Side-chain edits to a minibinder against Ruminococcus CheW

The surface that this 87-residue minibinder covered on Ruminococcus CheW, a chemotaxis coupling protein, was made mostly of beta strands, bordered by loops and short stretches of helix. It mixed hydrophobic side chains with charges of both signs, and the binder faced it with its first, third and fourth helices.

Target sequence: MEESQNKYLIFTVDGRTFAMGFSDVRLIVPAQNACKVPDLPDYVDGTIVNEGKTVTVIDLRKRFGYPDRVTTDRECIIICDTKKSLGLLCDNITGFVETENDDIQPPPDVNNEVNPRFISGTFLHEGQPCFIITPELIIRPDDEEKFAALPE

Starting binder: MKREEYRRDLRQIFEWLFGDNVDEQEDVIDDLVDKASTREEIRRIIEENKDRFLENMRDRIELFGSEERAIENMVELVEHQYLKVYR

Here is the predicted structure of the unmutated complex.
Amino acid sequence: MEESQNKYLIFTVDGRTFAMGFSDVRLIVPAQNACKVPDLPDYVDGTIVNEGKTVTVIDLRKRFGYPDRVTTDRECIIICDTKKSLGLLCDNITGFVETENDDIQPPPDVNNEVNPRFISGTFLHEGQPCFIITPELIIRPDDEEKFAALPE
Amino acid sequence: MKREEYRRDLRQIFEWLFGDNVDEQEDVIDDLVDKASTREEIRRIIEENKDRFLENMRDRIELFGSEERAIENMVELVEHQYLKVYR
């Protein structure tokens, strides 16, 4: 078995397609009720415990500025393979793709679908733009100190 | 320790895939944990059980786009978790 550097998890938020490098993914779990933490930013859904570790769950709709969604039973949390365990609450996972480096374009200067600050690259997947995000870009820089105080 | 971590990880993935039907998949989780250490062996166990998997995750199949993609996605998920735990 081998770990591919160009393999991406494909997921959706508010009908838009995103990708995250498979090496950044630790585990995919069902969405679950998060414990609310009053001093964390509005885009934090709360915390959950996974395997005895605290995972801070980011609501990607709120982080990206999308409308509140209609509840579905297909929501999941992507637990990221990061020093401080982040979970990304998304609408659905739709697949996996291996892409070539030549097919990845640099982040756009302007994008009406998602703020380009979150995007580390783009590629086309089945004719749709697919926005590569990384866990490190999700937390607002002004909020980093608040997350650093949380347990790992 | 690693075996139990892998089993718990697969259980959580199967909960996401199968929802309320996850308990009916415990024997396959045990087979994956105990009998497979390569992508080919993982695929073989998943393919041997594909009919009941496809029946028990019908809503998930539409999300993935086809029955073939659903099965391939299961192989990818299980292999990824194996590598995260053992490599």

Every structure and outcome here was computed, with no measured affinity behind any of them. Each step applied binder edits to the best design so far, called the reference, and was compared with it.

1. Glu79 to Tyr and Tyr82 to Val, both in helix 4, gave a much poorer predicted binder. Both original side chains had rested against target Met1. The variant could not be placed on the target with confidence, so there were no new contacts to interpret, and the starting design remained the reference.

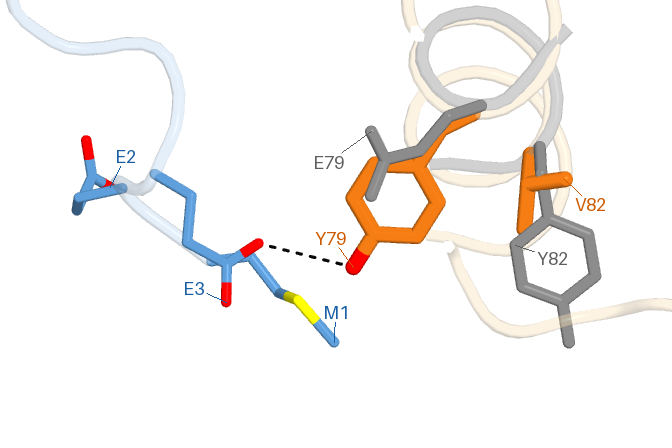
Glu79 to Tyr and Tyr82 to Val near target Met1, Glu2 and Glu3, with old side chains in gray, new ones in orange and target residues in blue. Here and below, any dashes link polar atoms that lie close in one sampled model; only those that persist from model to model count as bonds in the text.

2. With His80 to Met and Leu83 to Asn in helix 4, predicted affinity was higher. Met80 gave up the histidine's hydrogen bond to the backbone of target Val25 but still lay against target Phe22 and Val25, a greasy patch that plausibly suited a flexible, nonpolar side chain. Asn83 kept contact with target Met1 and lost Glu2. Binder Glu79 also gained a salt bridge to target Lys7. Neither edit could be credited alone, and both entered the reference.

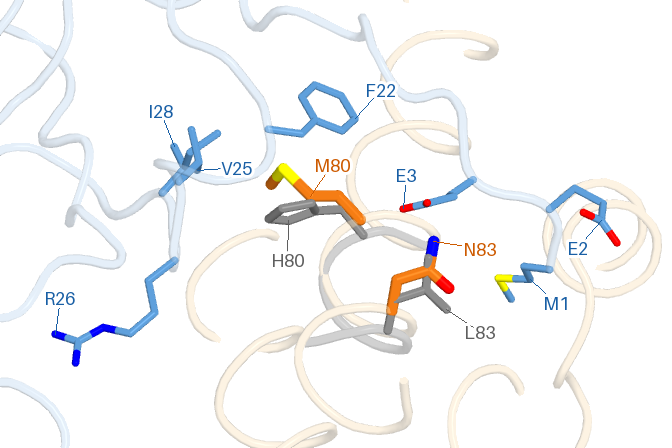
His80 to Met and Leu83 to Asn, with target residues including Met1, Phe22 and Val25.

3. Leu32 to Ile, Phe53 to Ala and Asn83 to Lys were together predicted to be beneficial. Positions 32 and 53, in helices 2 and 3, had no lasting target contact before or after, and Lys83 let go of target Met1, so these sites did not explain the gain. Elsewhere, binder Trp16 gained a hydrogen bond to the backbone of target Arg74, perhaps through a small shift in fit. All three edits were carried forward.

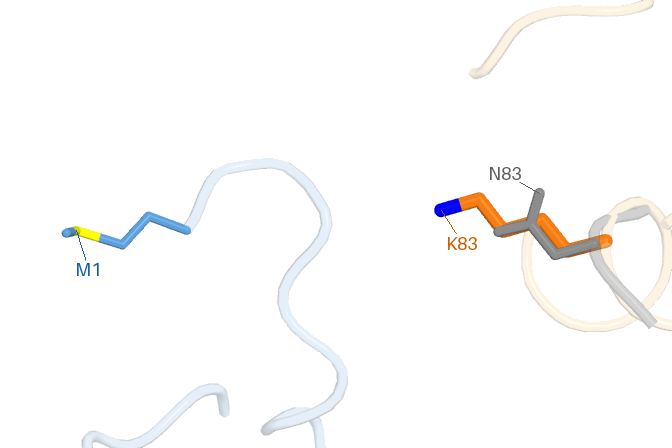
Asn83 to Lys, shown with target Met1.

4. Combining Met57 to Ala, Leu63 to Phe and Glu76 to Asp made predicted affinity much lower. Position 57 made no persistent target contact either way. Also in helix 3, Leu63 had touched target Arg74 and Asn92, whereas Phe63 touched only Arg74. In helix 4, Asp76 stayed against target Phe96 but lost the salt bridge to target Lys7, possibly because Asp is a methylene shorter. The edits were dropped.

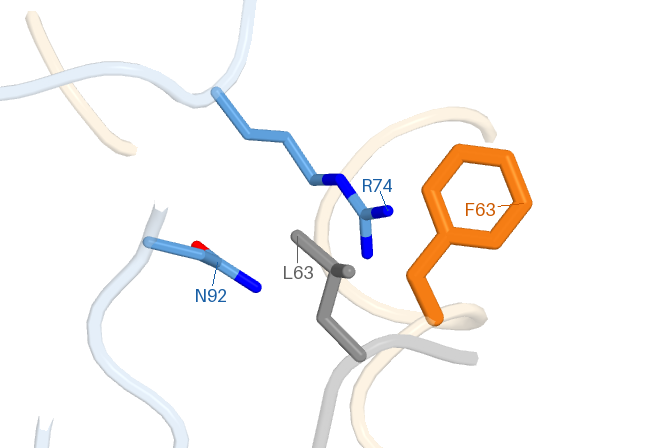
Leu63 to Phe beside target Arg74 and Asn92.

5. Glu15 to Ala in helix 1, with Arg69 to Lys in helix 4, was superior by the score. Ala15 still met target Pro30, and Lys69 preserved the salt bridge to target Glu126. Alanine favors helices and needs no hydration of a charge beside the proline ring, which may have helped. Binder Trp16 also came to rest against target Arg74. The pair joined the reference.

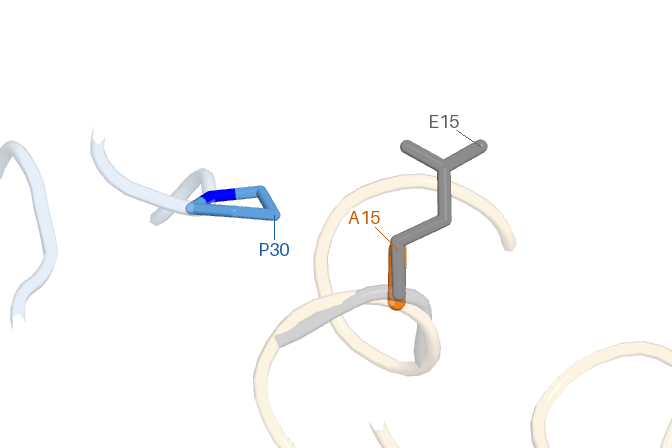
Glu15 to Ala next to target Pro30.

6. The predicted effect of Leu63 to Phe plus Met80 to Phe was negative. Phe63 kept target Arg74 and Asn92, and Phe80 added target Arg26 to Phe22 and Val25, but binder Trp16 no longer lay against target Arg74. The rigid rings may have fitted less comfortably than the side chains they replaced. The reference stayed as it was.

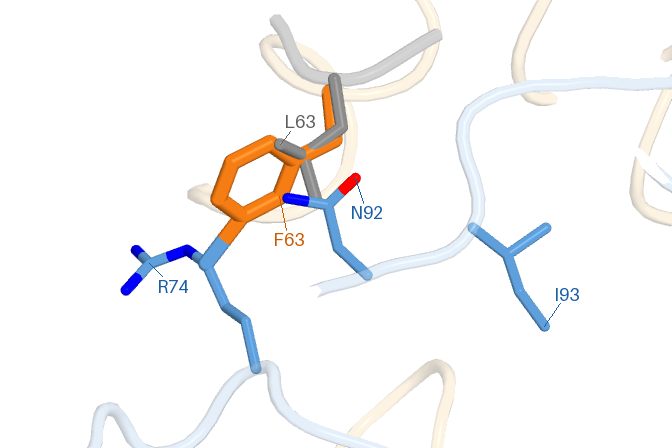
Leu63 to Phe among target Arg74, Asn92 and Ile93.

7. Glu5 to Asp, Asp9 to Glu and Glu76 to Gln produced a far poorer predicted binder. In helix 1, the acids at 5 and 9 had both paired with target Arg26. Glu9 still did, but the shorter Asp5 did not, and it remained near the like charge of target Glu51. Neutral Gln76 kept target Phe96 without the Lys7 salt bridge. Either lost pairing could have mattered, and nothing was kept.

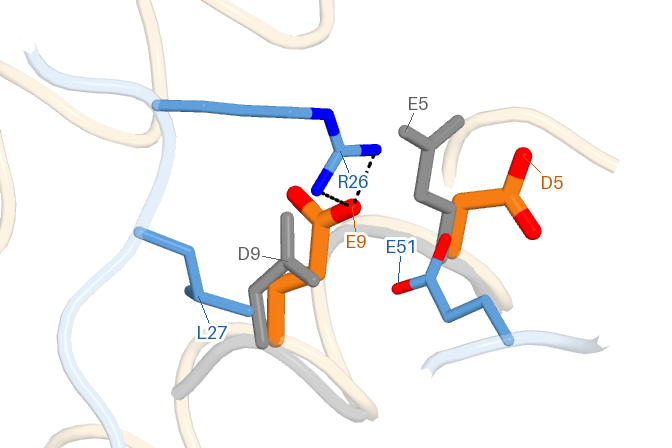
Glu5 to Asp and Asp9 to Glu, with target Arg26, Leu27 and Glu51.

8. Trp16 to Phe with Glu76 to Asp was predicted to be strongly deleterious. In helix 1, Phe16 retained target Pro30, Cys76 and Ile93 and added Ile28, but lost both the packing and the backbone hydrogen bond to target Arg74. Phenylalanine is smaller and lacks the indole NH donor. Asp76 held on to target Lys7 this time, which cast suspicion on position 16 without clearing the shorter acid. Both edits were discarded.

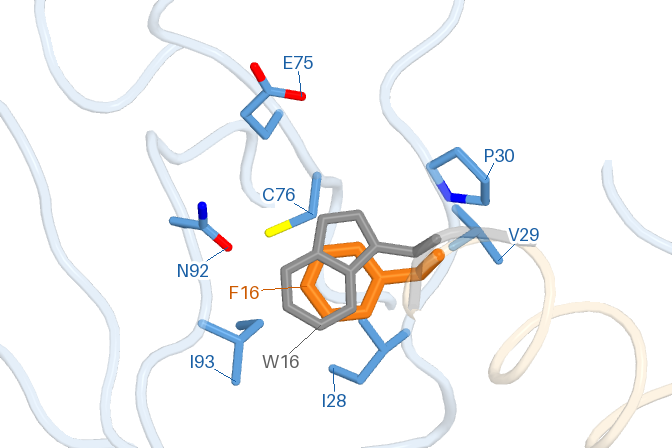
Trp16 to Phe, with target residues including Ile28, Pro30, Cys76 and Ile93.

9. Predicted affinity was lower for Ile61 to Ala together with Met80 to Phe. Position 61, in helix 3, stayed clear of the target, although trimming it might have affected the binder's own packing. Phe80 again reached target Arg26, while binder Trp16 and Arg60 lost their packing against target Arg74. The reference was unchanged.

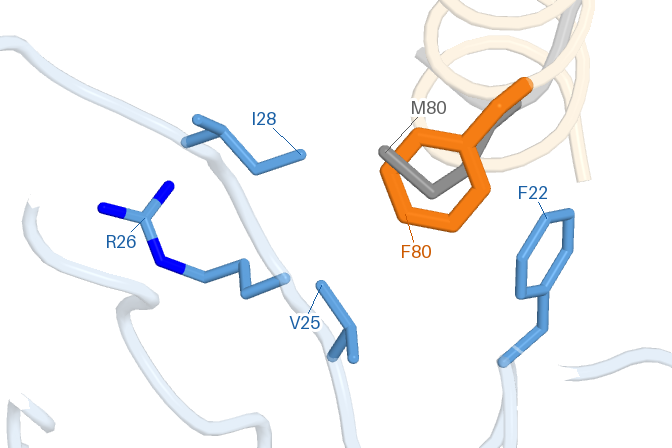
Met80 to Phe near target Phe22, Val25, Arg26 and Ile28.

10. Asp9 to Ser and Glu76 to Ser left the design far inferior by the score. Ser9 lost the salt bridge to target Arg26 and only grazed Leu27, and binder Glu5 lost its hold on Arg26 too. Ser76 touched target Phe96 but could not form an ion pair with Lys7. Removing an acid from beside target Glu51 apparently did not make up for these losses, and the pair was dropped.

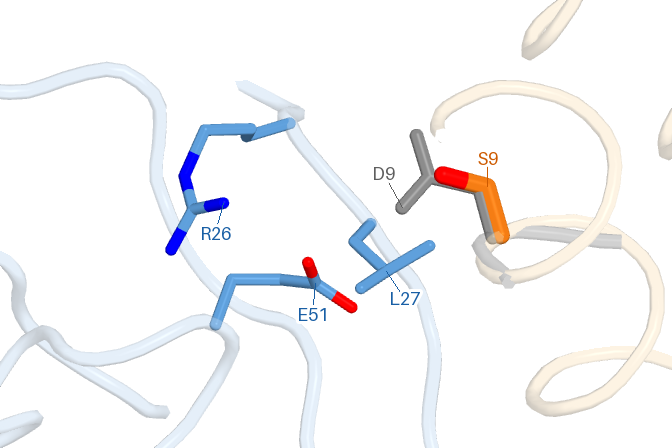
Asp9 to Ser, with target Arg26, Leu27 and Glu51.

11. For Gln12 to Phe and Leu77 to Ile, the predicted effect was strongly negative. Gln12, in helix 1, had lain against target Val29 and hydrogen-bonded to Asn50, while Leu77, in helix 4, had rested on target Phe96. Phe cannot make that hydrogen bond, and beta-branched Ile suits helices less well than Leu. No reliable bound arrangement emerged to check either idea, and neither edit was kept.

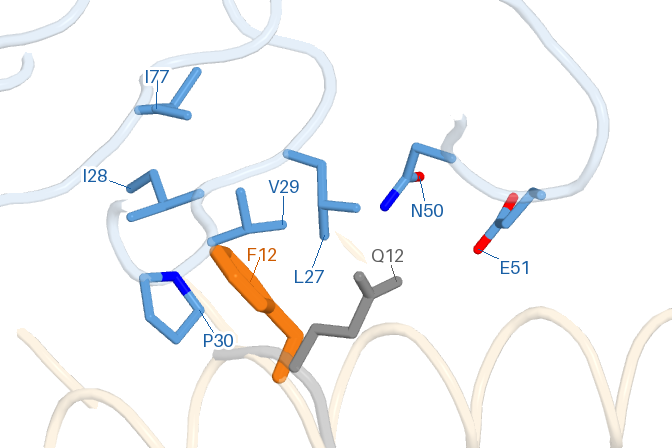
Gln12 to Phe, laid onto the earlier design's pose, with target residues including Val29 and Asn50.

12. Glu76 to Val and Lys83 to Arg yielded a poorer predicted binder. Val76 lost the salt bridge to target Lys7 but touched Phe22 as well as Phe96. Arg83 formed a salt bridge with target Glu3, which Lys83 had only brushed. These gains may have cushioned the loss, since the drop was smaller than in the earlier steps that replaced Glu76. The reference still stood.

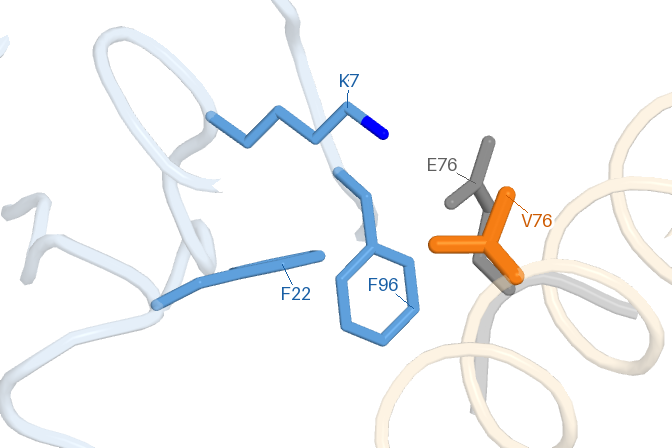
Glu76 to Val among target Lys7, Phe22 and Phe96.

13. Predicted affinity was far lower after Gln12 to Leu and Lys84 to Leu. Besides the bond from Gln12 to target Asn50, the reference had hydrogen bonds from Lys84, in helix 4, to the backbone of target Phe22 and Val25, and a salt bridge to target Asp81. Leucine side chains can supply none of these, a likely reason why the binding mode became uncertain. The edits were set aside.

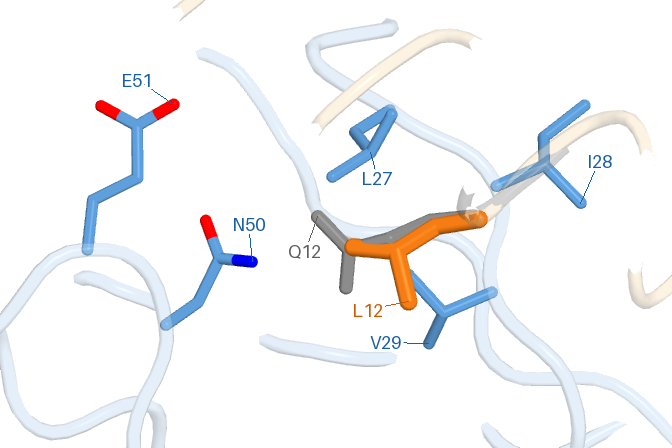
Gln12 to Leu, with target residues including Val29, Asn50 and Glu51.

14. Lys69 to Glu, paired with Met80 to Phe, was inferior by the score. The charge reversal replaced a salt bridge to target Glu126 with a close approach of like charges, and Phe80 again added target Arg26. Because the other Phe80 variants had fared similarly, the cost of the reversal itself was unclear. Neither edit was carried forward.

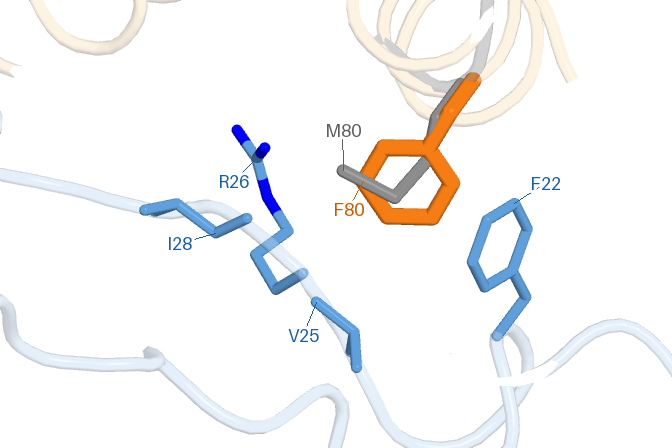
Met80 to Phe, shown with target Phe22, Val25, Arg26 and Ile28.

15. Ile13 to Leu and Leu63 to Phe were predicted to be deleterious as a pair. In helix 1, Ile13 had sat against target Leu27, whereas Leu13 only skimmed Ile28, suggesting that shape mattered as well as hydrophobicity. Phe63 kept target Asn92 but lost Arg74, and binder Trp16 also came away from that arginine. The reference was retained.

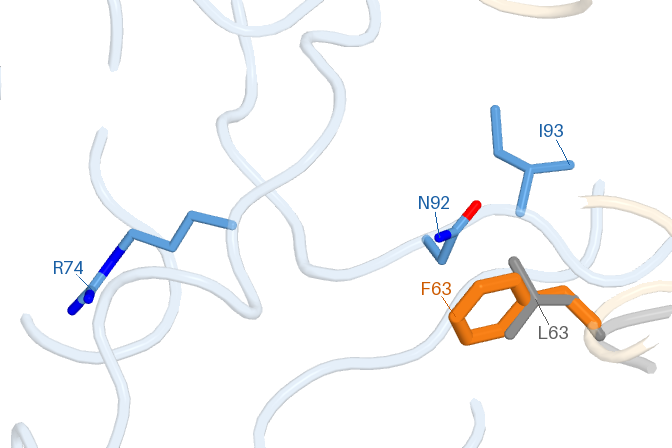
Leu63 to Phe alongside target Arg74, Asn92 and Ile93.

16. Ala15 to Ile with Glu76 to Met made a much poorer predicted binder. Ile15 still touched target Pro30, but binder Gln12 lost its hydrogen bond to target Asn50, perhaps because the added bulk nudged helix 1. Met76 preserved the contact with target Phe96 without a charge for Lys7. Both edits were dropped.

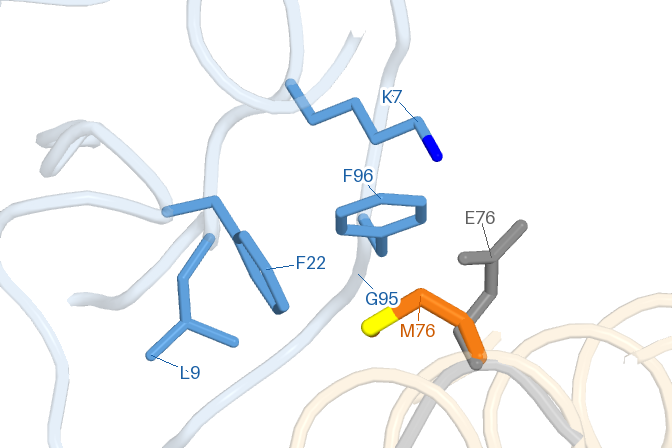
Glu76 to Met, with target residues including Lys7, Phe22 and Phe96.

17. Glu76 to Met and Met80 to Ser had a large negative predicted effect. The salt bridge to target Lys7 disappeared again, and the small, polar Ser80 touched target Phe22 but no longer Val25, probably leaving that patch underfilled. Binder Glu5 and Asp9 also lost their salt bridges to target Arg26. The reference did not change.

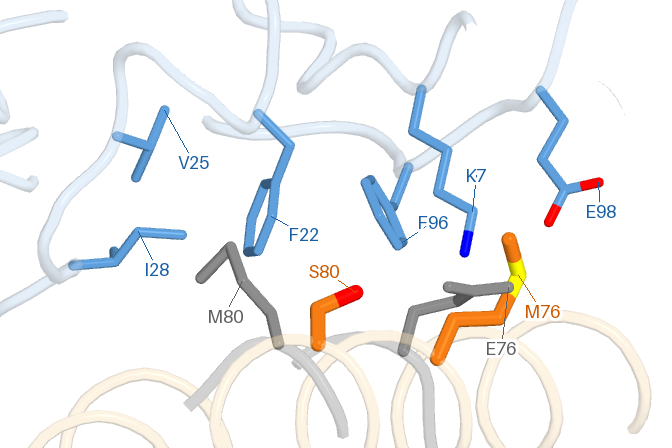
Glu76 to Met and Met80 to Ser, with target residues including Lys7, Phe22, Val25 and Phe96.

The best design overall came from step 5 and was a far better predicted binder than the start, with a confidently modelled interface. It carried Glu15 to Ala, Leu32 to Ile, Phe53 to Ala, Arg69 to Lys, His80 to Met and Leu83 to Lys.

Final binder: MKREEYRRDLRQIFAWLFGDNVDEQEDVIDDIVDKASTREEIRRIIEENKDRALENMRDRIELFGSEEKAIENMVELVEMQYKKVYR

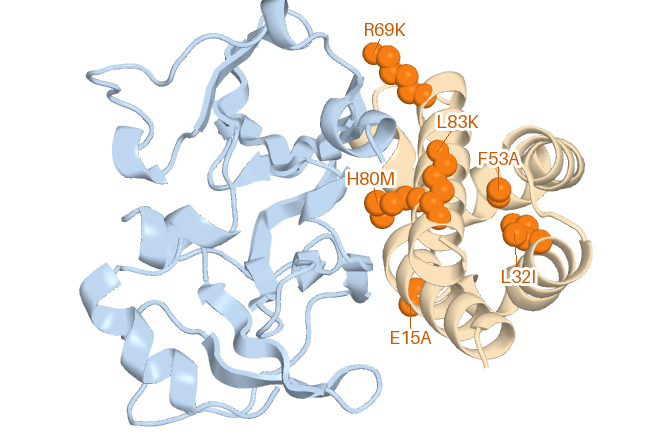
The whole final complex, with the target in pale blue, the binder in pale orange and side chains that differ from the start as orange spheres.

No edit was tested alone, so what this target wanted at each position remained an inference. In helix 1, the predictions favored acids at 5 and 9 facing target Arg26, Ile13 on target Leu27, and a small Ala15 beside target Pro30. They also favored Gln12 for its hydrogen bond to target Asn50, and Trp16 for combining broad packing with a bond to the backbone of target Arg74. In helix 3, they preferred Leu63 against target Arg74 and Asn92.

In helix 4, the predictions favored Lys69 opposite target Glu126, Leu77 on target Phe96, flexible Met80 on target Phe22 and Val25, and Lys84 reaching the target backbone and Asp81. The most repeated pattern supported Glu76, with both the charge and the length to meet target Lys7 while lying on Phe96: every variant that replaced it fared worse. The predictions argued against shortening or neutralizing that acid, putting hydrophobic residues at 12 or 84, shrinking Trp16 or Met80, and placing Phe at 63 or 80, even where the ring touched more of the target.